Mutations in an antibody Fv modelled against a bacterial NifU family protein

The target was a bacterial SUF system NifU family protein, or possibly one domain of it, involved in iron–sulfur cluster assembly. Its site combined helical surfaces with cysteine-bearing loops. All structures and binding outcomes described here were computed rather than measured.

Target sequence: MPLDDLYREVIVDHYNSPRNFGKPEKWDIMVEGKNPVCGDEIAIYLTVKNDVVSECHFEGKGCSISIASASVMTESLIGKSLDEVRVILSDFHQLLRGEVCQRCEQYSDAIAFQGVTKFPVRVKCALLAWKTLEGAIPDGDTHQV

Starting Fv: VH: DVQLQESGPSLVKPSQTLSLTCSVTGDSITEEAWSWIRKFPGNRLEYMGYVDEKGRTYYNPSLKSRISITRDTSKNQYYLDLNSVTTEDTATYYCANLPLDYWGQGTLVTVSA VL: DIVLTQSPATLSVTPGNSVSLSCRASQSIINDLHWYQQKSHESPRLLIKFASTRESGIPSRFSGSGSGTDFTLSINSVETEDFGMYFCQQALEEPLTFGGGTKLEIK

Predicted structure:
């Protein structure tokens, strides 16, 4: 199946059946982001137990690409330590720059988002959730537990 | 607070190059993608192309190699050049951001001998 | 290119009545359909983005619905300032394309 067809199928699936969609009853970390260009809005909720993401939920409105990307992100992060989360977020950014991402086949349907690079105006939509969360989980070289 | 203003000639002769300027105020052109759109007599809208925040361009295949979109970040302006115009290029030309939520006022360009 | 077909071409209505404008895409555009109003001698004004999200400052009498290939702009209780051209526009694939427009005019 051509990459463009896979990309389109992933967008349709995750837009129509978003994973982990909805505000949970409780969370440890909540962050909101907005794409200033097109006005997409997203909220991300994490529950962290023993440095591992045990739940990841999101709410959002806007384009199908931003919703589908957030859905894929939630699946990719559950079960990961915060250090692993930082790697996953960086890897997705590499994927959307057109770079080789060897680990990206492990991150749910994330590899399909490589197709967005043909539509530069949409790259910001695909990155919204991932960049929003990256800002909430700063680099760990100054952190104390 | 973002404002866009088109400027350039209102009359261009066939076979010449149509050149327009869009002046942007209230935002830096390095923060968004910026578009040209035209409206023909009879109310048909055509998306012409854009220049993105990194200076990369997209052009509608319908304009083939006739179109060029450039920018000058020091002047906060971007430009349209449309080569080898014919009377069929007579239209009102708009500049706009992408995703088309801020538009200029539009400028009518007539192509006539 | 994705073709957007708007109907009707012209819609005559007495103010106070409600209307629906149709936009049909030649292939699925999921929810990436946007509605614009353009009055005489003005630039287009964004009304609805992503099929159903009203732009800030747009009166609540405007609403959008649909997904996939069939989309509707509804105007409840049309006011005299609503007369003009209405365009749909898709942003899923390049080139971005517009519908042919619907003219809303006073009956």

Heavy- and light-chain residues are prefixed H: and L: and numbered sequentially along each chain, while unprefixed residues belong to the target. The site included helical Arg8, Tyr15, Ser64, Val121, Arg122 and Lys124, and loop residues Val37, Cys38, Gly62, Cys63 and Phe119. Each trial was made from, and compared with, the best design so far, called the reference.

With tyrosine in place of L:Ile30 and phenylalanine in place of L:Glu94, the binder was expected to bind less tightly. The isoleucine had rested against Ile11, Val12, Tyr15 and Ser64, while the glutamate only grazed the Phe119 region. The variant could not be placed reliably, so crowding by the new rings was only a conjecture.

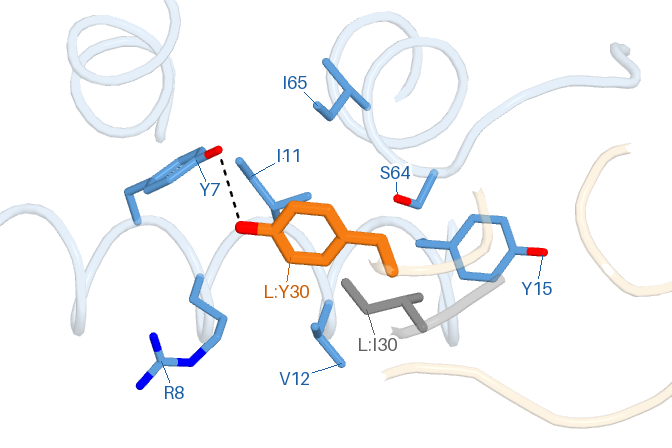
Tyrosine in place of L:Ile30 near Ile11, Val12, Tyr15 and Ser64, with the old side chain gray, the new one orange and target residues blue. Throughout, dashed lines are the polar contacts of just the one model drawn; the text goes by what most predictions agree on, which may be fewer bonds.

The variant with aspartate in place of L:Ser28 and tyrosine in place of L:Asp32 was predicted to lose much affinity. The serine's backbone had hydrogen-bonded to Arg8, and L:Asp32 had formed a salt bridge with Arg122. No dependable pose emerged, although exchanging a small acid for a bulky ring may have suited this polar spot poorly.

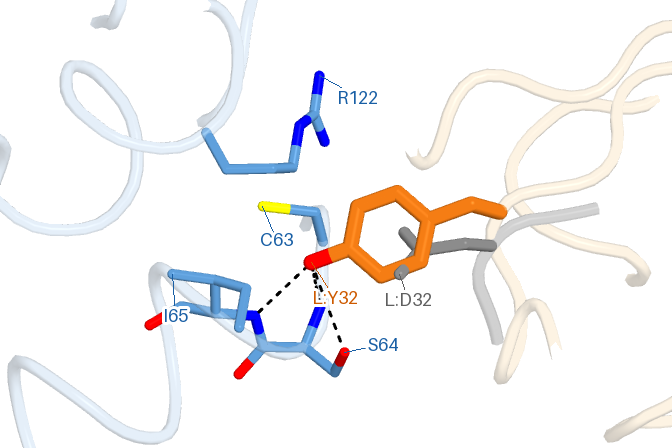
Tyrosine in place of L:Asp32, beside Cys63, Ser64 and Arg122.

The next trial put histidine in place of L:Asn31 and serine in place of L:Ala91, which improved modelled binding. Histidine kept the hydrogen bonds to Tyr15 and the Gly62 backbone but lost that to the Ser64 backbone, which L:Asp32 took up while leaving Arg122. Position 91 still bonded to Arg122 through its backbone. These exchanges did not clearly explain the gain, but both mutations entered the reference.

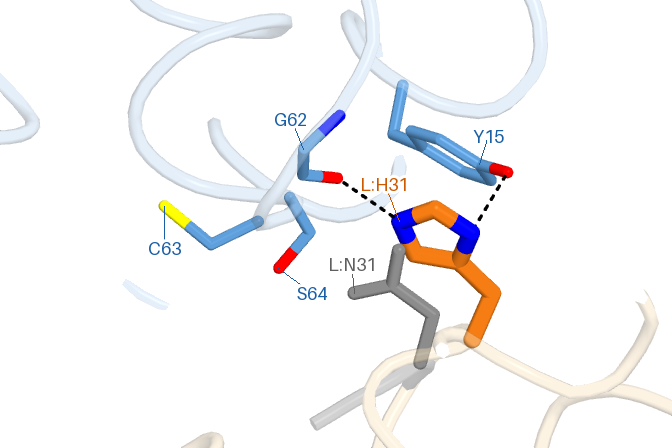
Histidine in place of L:Asn31, among Tyr15, Gly62, Cys63 and Ser64.

Tryptophan in place of H:Tyr58, together with tyrosine in place of L:His31, left predicted affinity about unchanged. Neither residue at H:58 touched the target consistently. The new tyrosine lost the hydrogen bond to Tyr15 but kept that to Gly62 and added packing against Cys63, perhaps in compensation. The reference was retained.

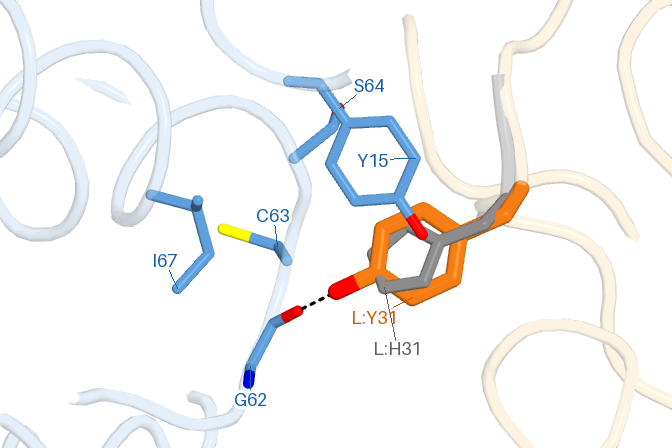
Tyrosine in place of L:His31, near Tyr15, Gly62, Cys63 and Ser64.

With asparagine in place of L:His31 and phenylalanine in place of L:Glu94, binding was predicted to be poorer. Asparagine recovered its bond to the Ser64 backbone but did not pack against that residue, and L:Asp32 returned to Arg122. Phenylalanine lay against Phe119, as glutamate had. Either undoing the histidine or removing an acid from this basic neighbourhood could have been responsible.

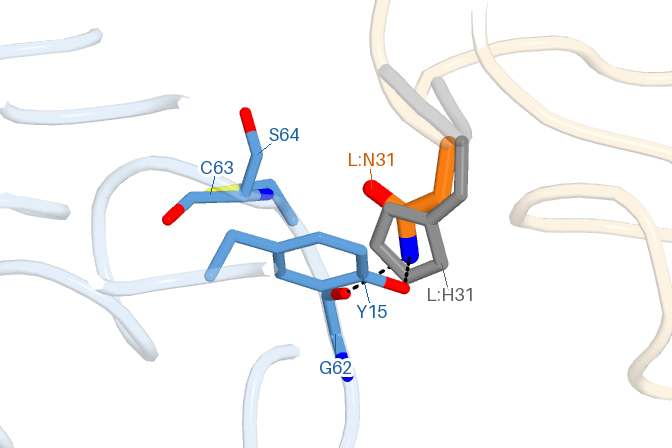
Asparagine in place of L:His31, facing Tyr15, Gly62 and Ser64.

For aspartate in place of L:Glu94, the computed verdict was better. The shorter acid stayed against Phe119 and added a salt bridge with Arg122, suggesting that it positioned the same charge more usefully. Elsewhere, H:Leu98 reached Val37, L:Asp32 reached Cys63 and L:Glu93 reached Phe119. This mutation, made alone, could be credited with the gain and was carried forward.

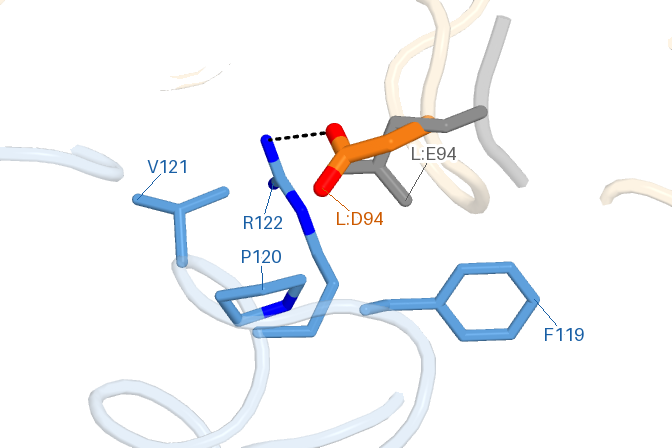
Aspartate in place of L:Glu94, beside Phe119 and Arg122.

With tryptophan in place of H:Tyr50 and phenylalanine in place of L:His31, the binder was expected to bind far less tightly. Tryptophan still met Val121, but phenylalanine, having no polar side-chain atoms, only packed where histidine had bonded to Tyr15 and Gly62. H:Asp52 also lost its salt bridge with Lys124, and H:Leu98 left Val37. Both mutations may have contributed.

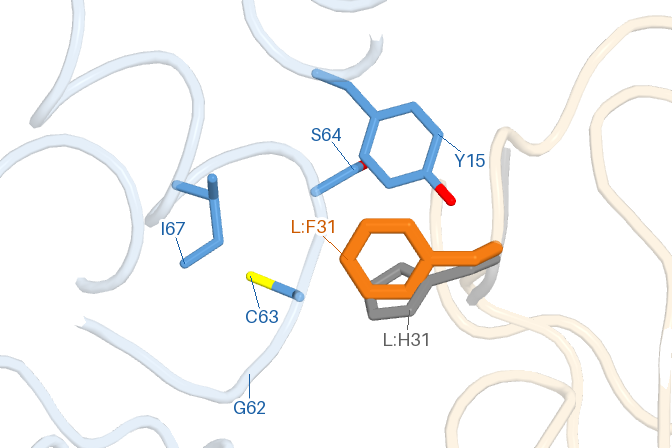
Phenylalanine in place of L:His31, near Tyr15, Gly62, Cys63 and Ser64.

The variant with isoleucine in place of both H:Leu98 and L:Ser91 lost predicted affinity. Position H:98 still touched Val37 and Val121, and the L:91 backbone still bonded to Arg122. However, although H:Tyr50 gained Pro120, H:Asp52 parted from Lys124. The β-branched side chains may have shifted the fit, but their own contacts offered no explanation.

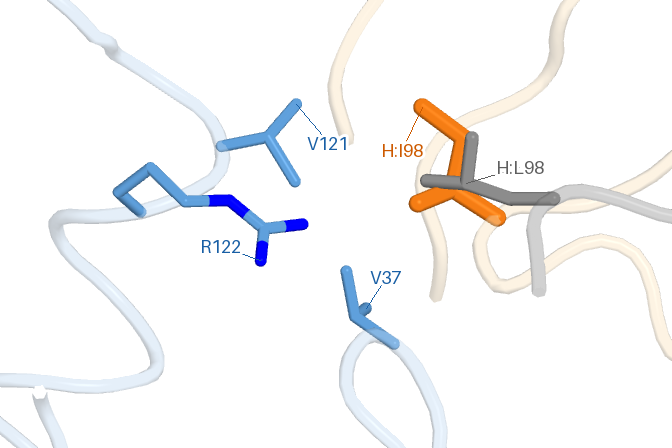
Isoleucine in place of H:Leu98, near Val37, Val121 and Arg122.

Another trial put aspartate in place of H:Lys54 and lysine in place of H:Pro99, which improved modelled binding. Position 54, previously without lasting contact, formed a salt bridge with Lys124, and H:Arg56 no longer lay close to that like charge. The new lysine packed against Val37 and Cys38, whereas proline had only brushed Pro36 and Val37. Charge complementarity and fuller packing were both plausible causes, and both mutations joined the reference.

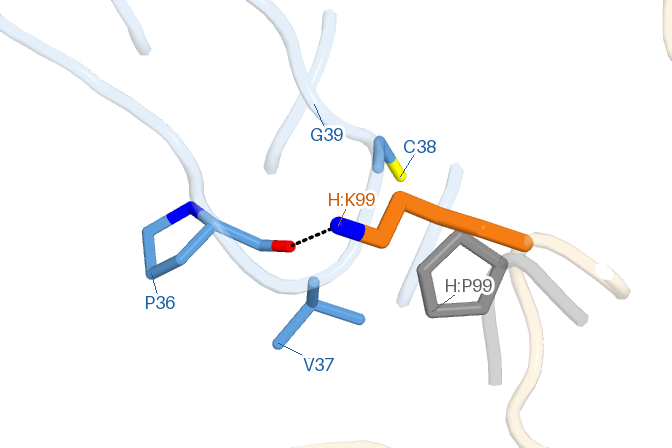
Lysine in place of H:Pro99, along Pro36, Val37 and Cys38.

Arginine in place of H:Lys99, with aspartate in place of L:Glu93, did not appreciably alter predicted affinity. Arginine kept the packing and added hydrogen bonds to the Pro36 and Val37 backbone, while aspartate preserved the salt bridge with Arg8. H:Arg56 approached Lys124 again, possibly offsetting the new bonds. Neither conservative exchange was adopted.

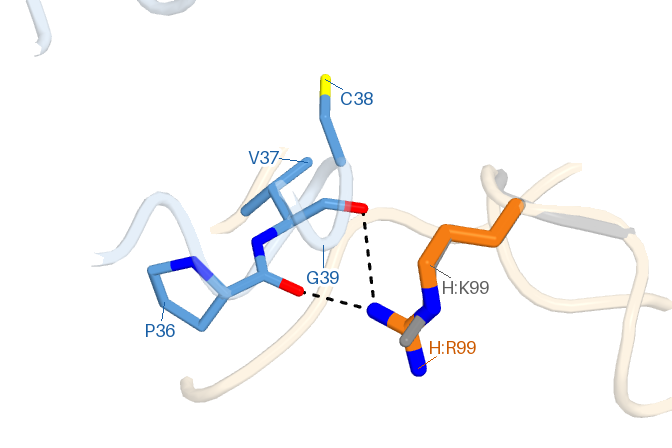
Arginine in place of H:Lys99, along Pro36, Val37 and Cys38.

With glutamate in place of H:Leu98 and isoleucine in place of L:Asp32, binding was predicted to be far poorer. Leucine had lain against Val121, and aspartate had hydrogen-bonded to the side chain and backbone of Ser64. The variant's position was uncertain, but a charge on a hydrophobic patch and a hydrocarbon at a polar one were both likely mismatches.

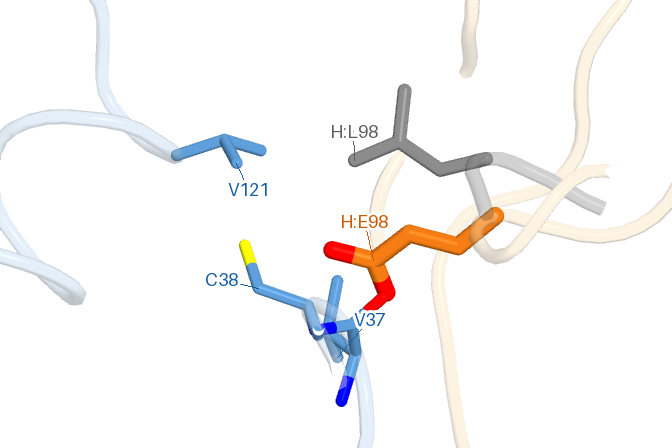
Glutamate in place of H:Leu98, overlaid on the earlier design's pose near Val37, Cys38 and Val121.

For glycine in place of L:Ser28 and tyrosine in place of L:His31, the computed verdict was worse. Glycine preserved the backbone bond to Arg8, while tyrosine again bonded to Gly62 but not Tyr15. Since this tyrosine had been tolerated earlier, glycine's flexibility was a possible cause, although the surrounding sequence also differed.

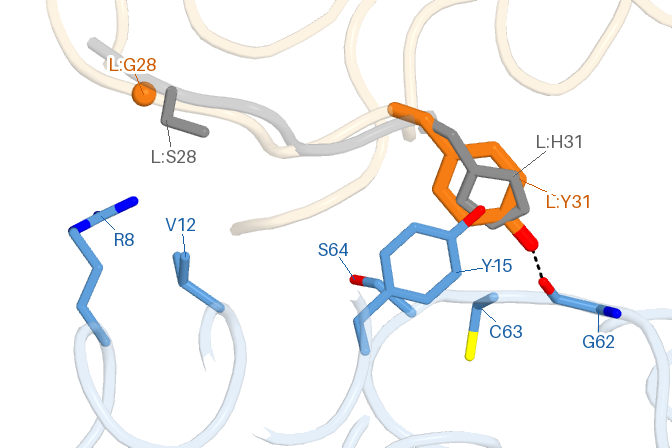
Tyrosine in place of L:His31 and glycine in place of L:Ser28, near Arg8, Tyr15, Gly62 and Ser64.

With asparagine in place of H:Glu32 and tyrosine in place of H:Leu98, the binder was expected to bind more tightly. Asparagine settled against Val37, which glutamate had scarcely reached. Tyrosine extended leucine's Val121 contact to Val37 and Cys38 and hydrogen-bonded to Arg122. A ring with a polar tip seemed suited to this hydrophobic patch bordered by a charge, though its contribution was not isolated. Both mutations were carried forward.

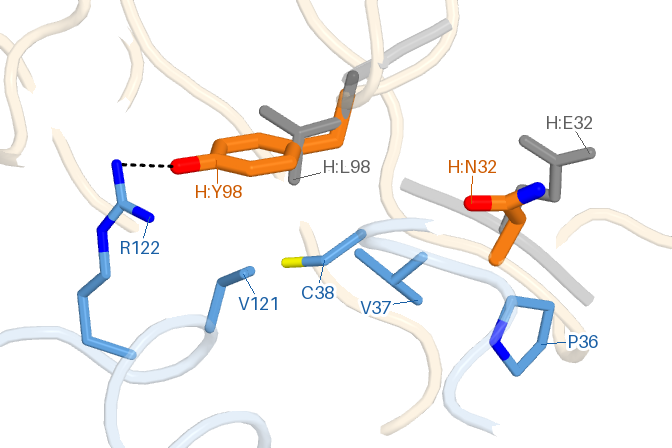
Tyrosine in place of H:Leu98 and asparagine in place of H:Glu32, around Val37, Cys38, Val121 and Arg122.

The variant with threonine in place of L:Ile30 and tyrosine in place of L:Asp94 roughly kept the reference's predicted affinity. Threonine gave up Ile11 but retained Val12 and Tyr15 and hydrogen-bonded to Ser64. Tyrosine packed against Phe119 and Arg122 without the salt bridge. Arg122 lost its bond to H:Tyr98 but gained one from the L:Leu92 backbone, and L:His31 lost its bond to Tyr15. Gains and losses apparently balanced, and the reference stood.

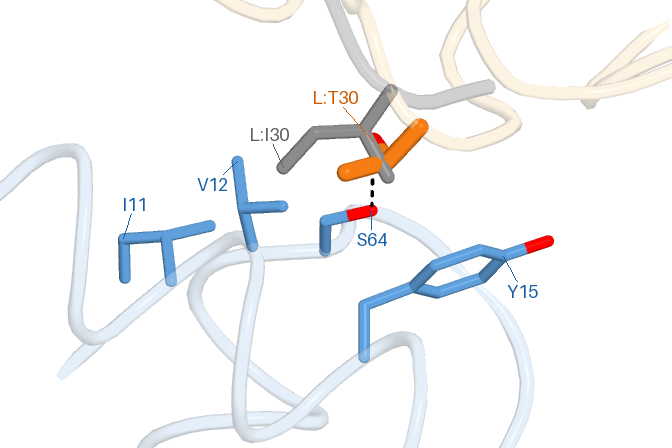
Threonine in place of L:Ile30, beside Ile11, Val12, Tyr15 and Ser64.

A further trial put asparagine in place of both H:Arg56 and L:Asp94, which worsened modelled binding. Removing arginine relieved the like-charge approach to Lys124 but sacrificed packing on Pro120, and H:Tyr50 lost its Pro120 contact and its bond to the Val121 backbone. Unlike tyrosine, asparagine at L:94 offered almost no packing to make up for the salt bridge, which may have added to the loss.

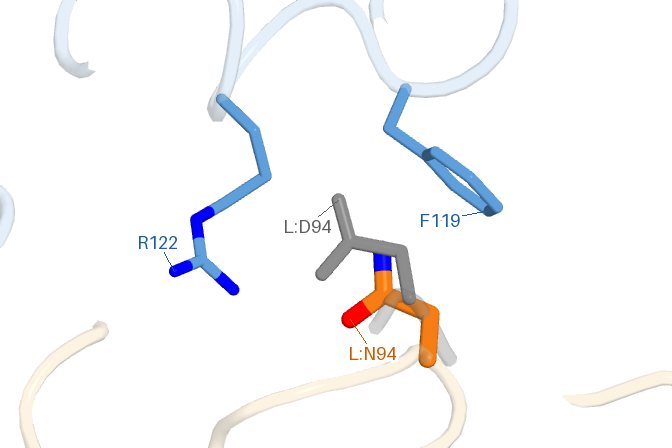
Asparagine in place of L:Asp94, near Phe119 and Arg122.

Serine in place of L:Ile30, with aspartate in place of L:Ser91, decreased predicted affinity. Serine bonded to Ser64, as threonine had, but lost all of isoleucine's packing. Aspartate kept only the backbone bond to Arg122, without forming a salt bridge. The uncovered helical surface was a plausible cause, and neither mutation was kept.

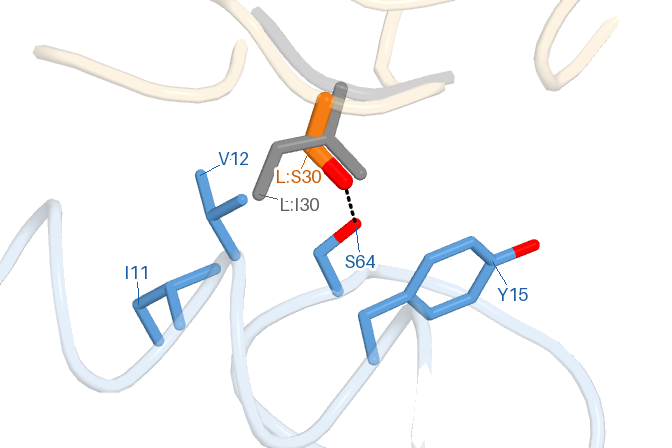
Serine in place of L:Ile30, facing Ile11, Val12, Tyr15 and Ser64.

The best design was therefore the one that introduced H:Asn32 and H:Tyr98, and it also carried H:Asp54, H:Lys99, L:His31, L:Ser91 and L:Asp94. Its interface was modelled with confidence, and it was predicted to bind far better than the starting Fv.

Final Fv: VH: DVQLQESGPSLVKPSQTLSLTCSVTGDSITENAWSWIRKFPGNRLEYMGYVDEDGRTYYNPSLKSRISITRDTSKNQYYLDLNSVTTEDTATYYCANYKLDYWGQGTLVTVSA VL: DIVLTQSPATLSVTPGNSVSLSCRASQSIIHDLHWYQQKSHESPRLLIKFASTRESGIPSRFSGSGSGTDFTLSINSVETEDFGMYFCQQSLEDPLTFGGGTKLEIK

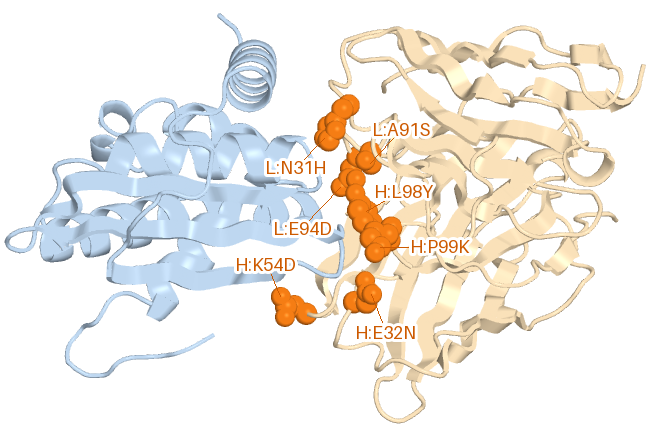
The final complex, with the target pale blue, the binder pale orange and the side chains differing from the start as orange spheres.

Most mutations were tested in pairs, so the preferences drawn from them remained inferences. On the light chain, the predictions favored a medium-sized branched residue at L:30 against Val12 and Tyr15, histidine at L:31 bonding to Tyr15 and Gly62, and aspartate at L:32 beside Ser64. They also favored a small residue at L:91, an acid at L:93 for Arg8, and aspartate at L:94 for Arg122, where tyrosine appeared tolerable.

On the heavy chain, they favored H:Tyr50 against Pro120 and Val121, acids at H:52 to H:54 around Lys124, and H:Asn32, H:Tyr98 and a long basic residue at H:99 covering the Val37 loop. They disfavored designs that put bulky or nonpolar residues at L:32, phenylalanine at L:31, tyrosine or serine at L:30, or a charge at H:98, as well as those that gave up contact with Pro120 and Arg122 together.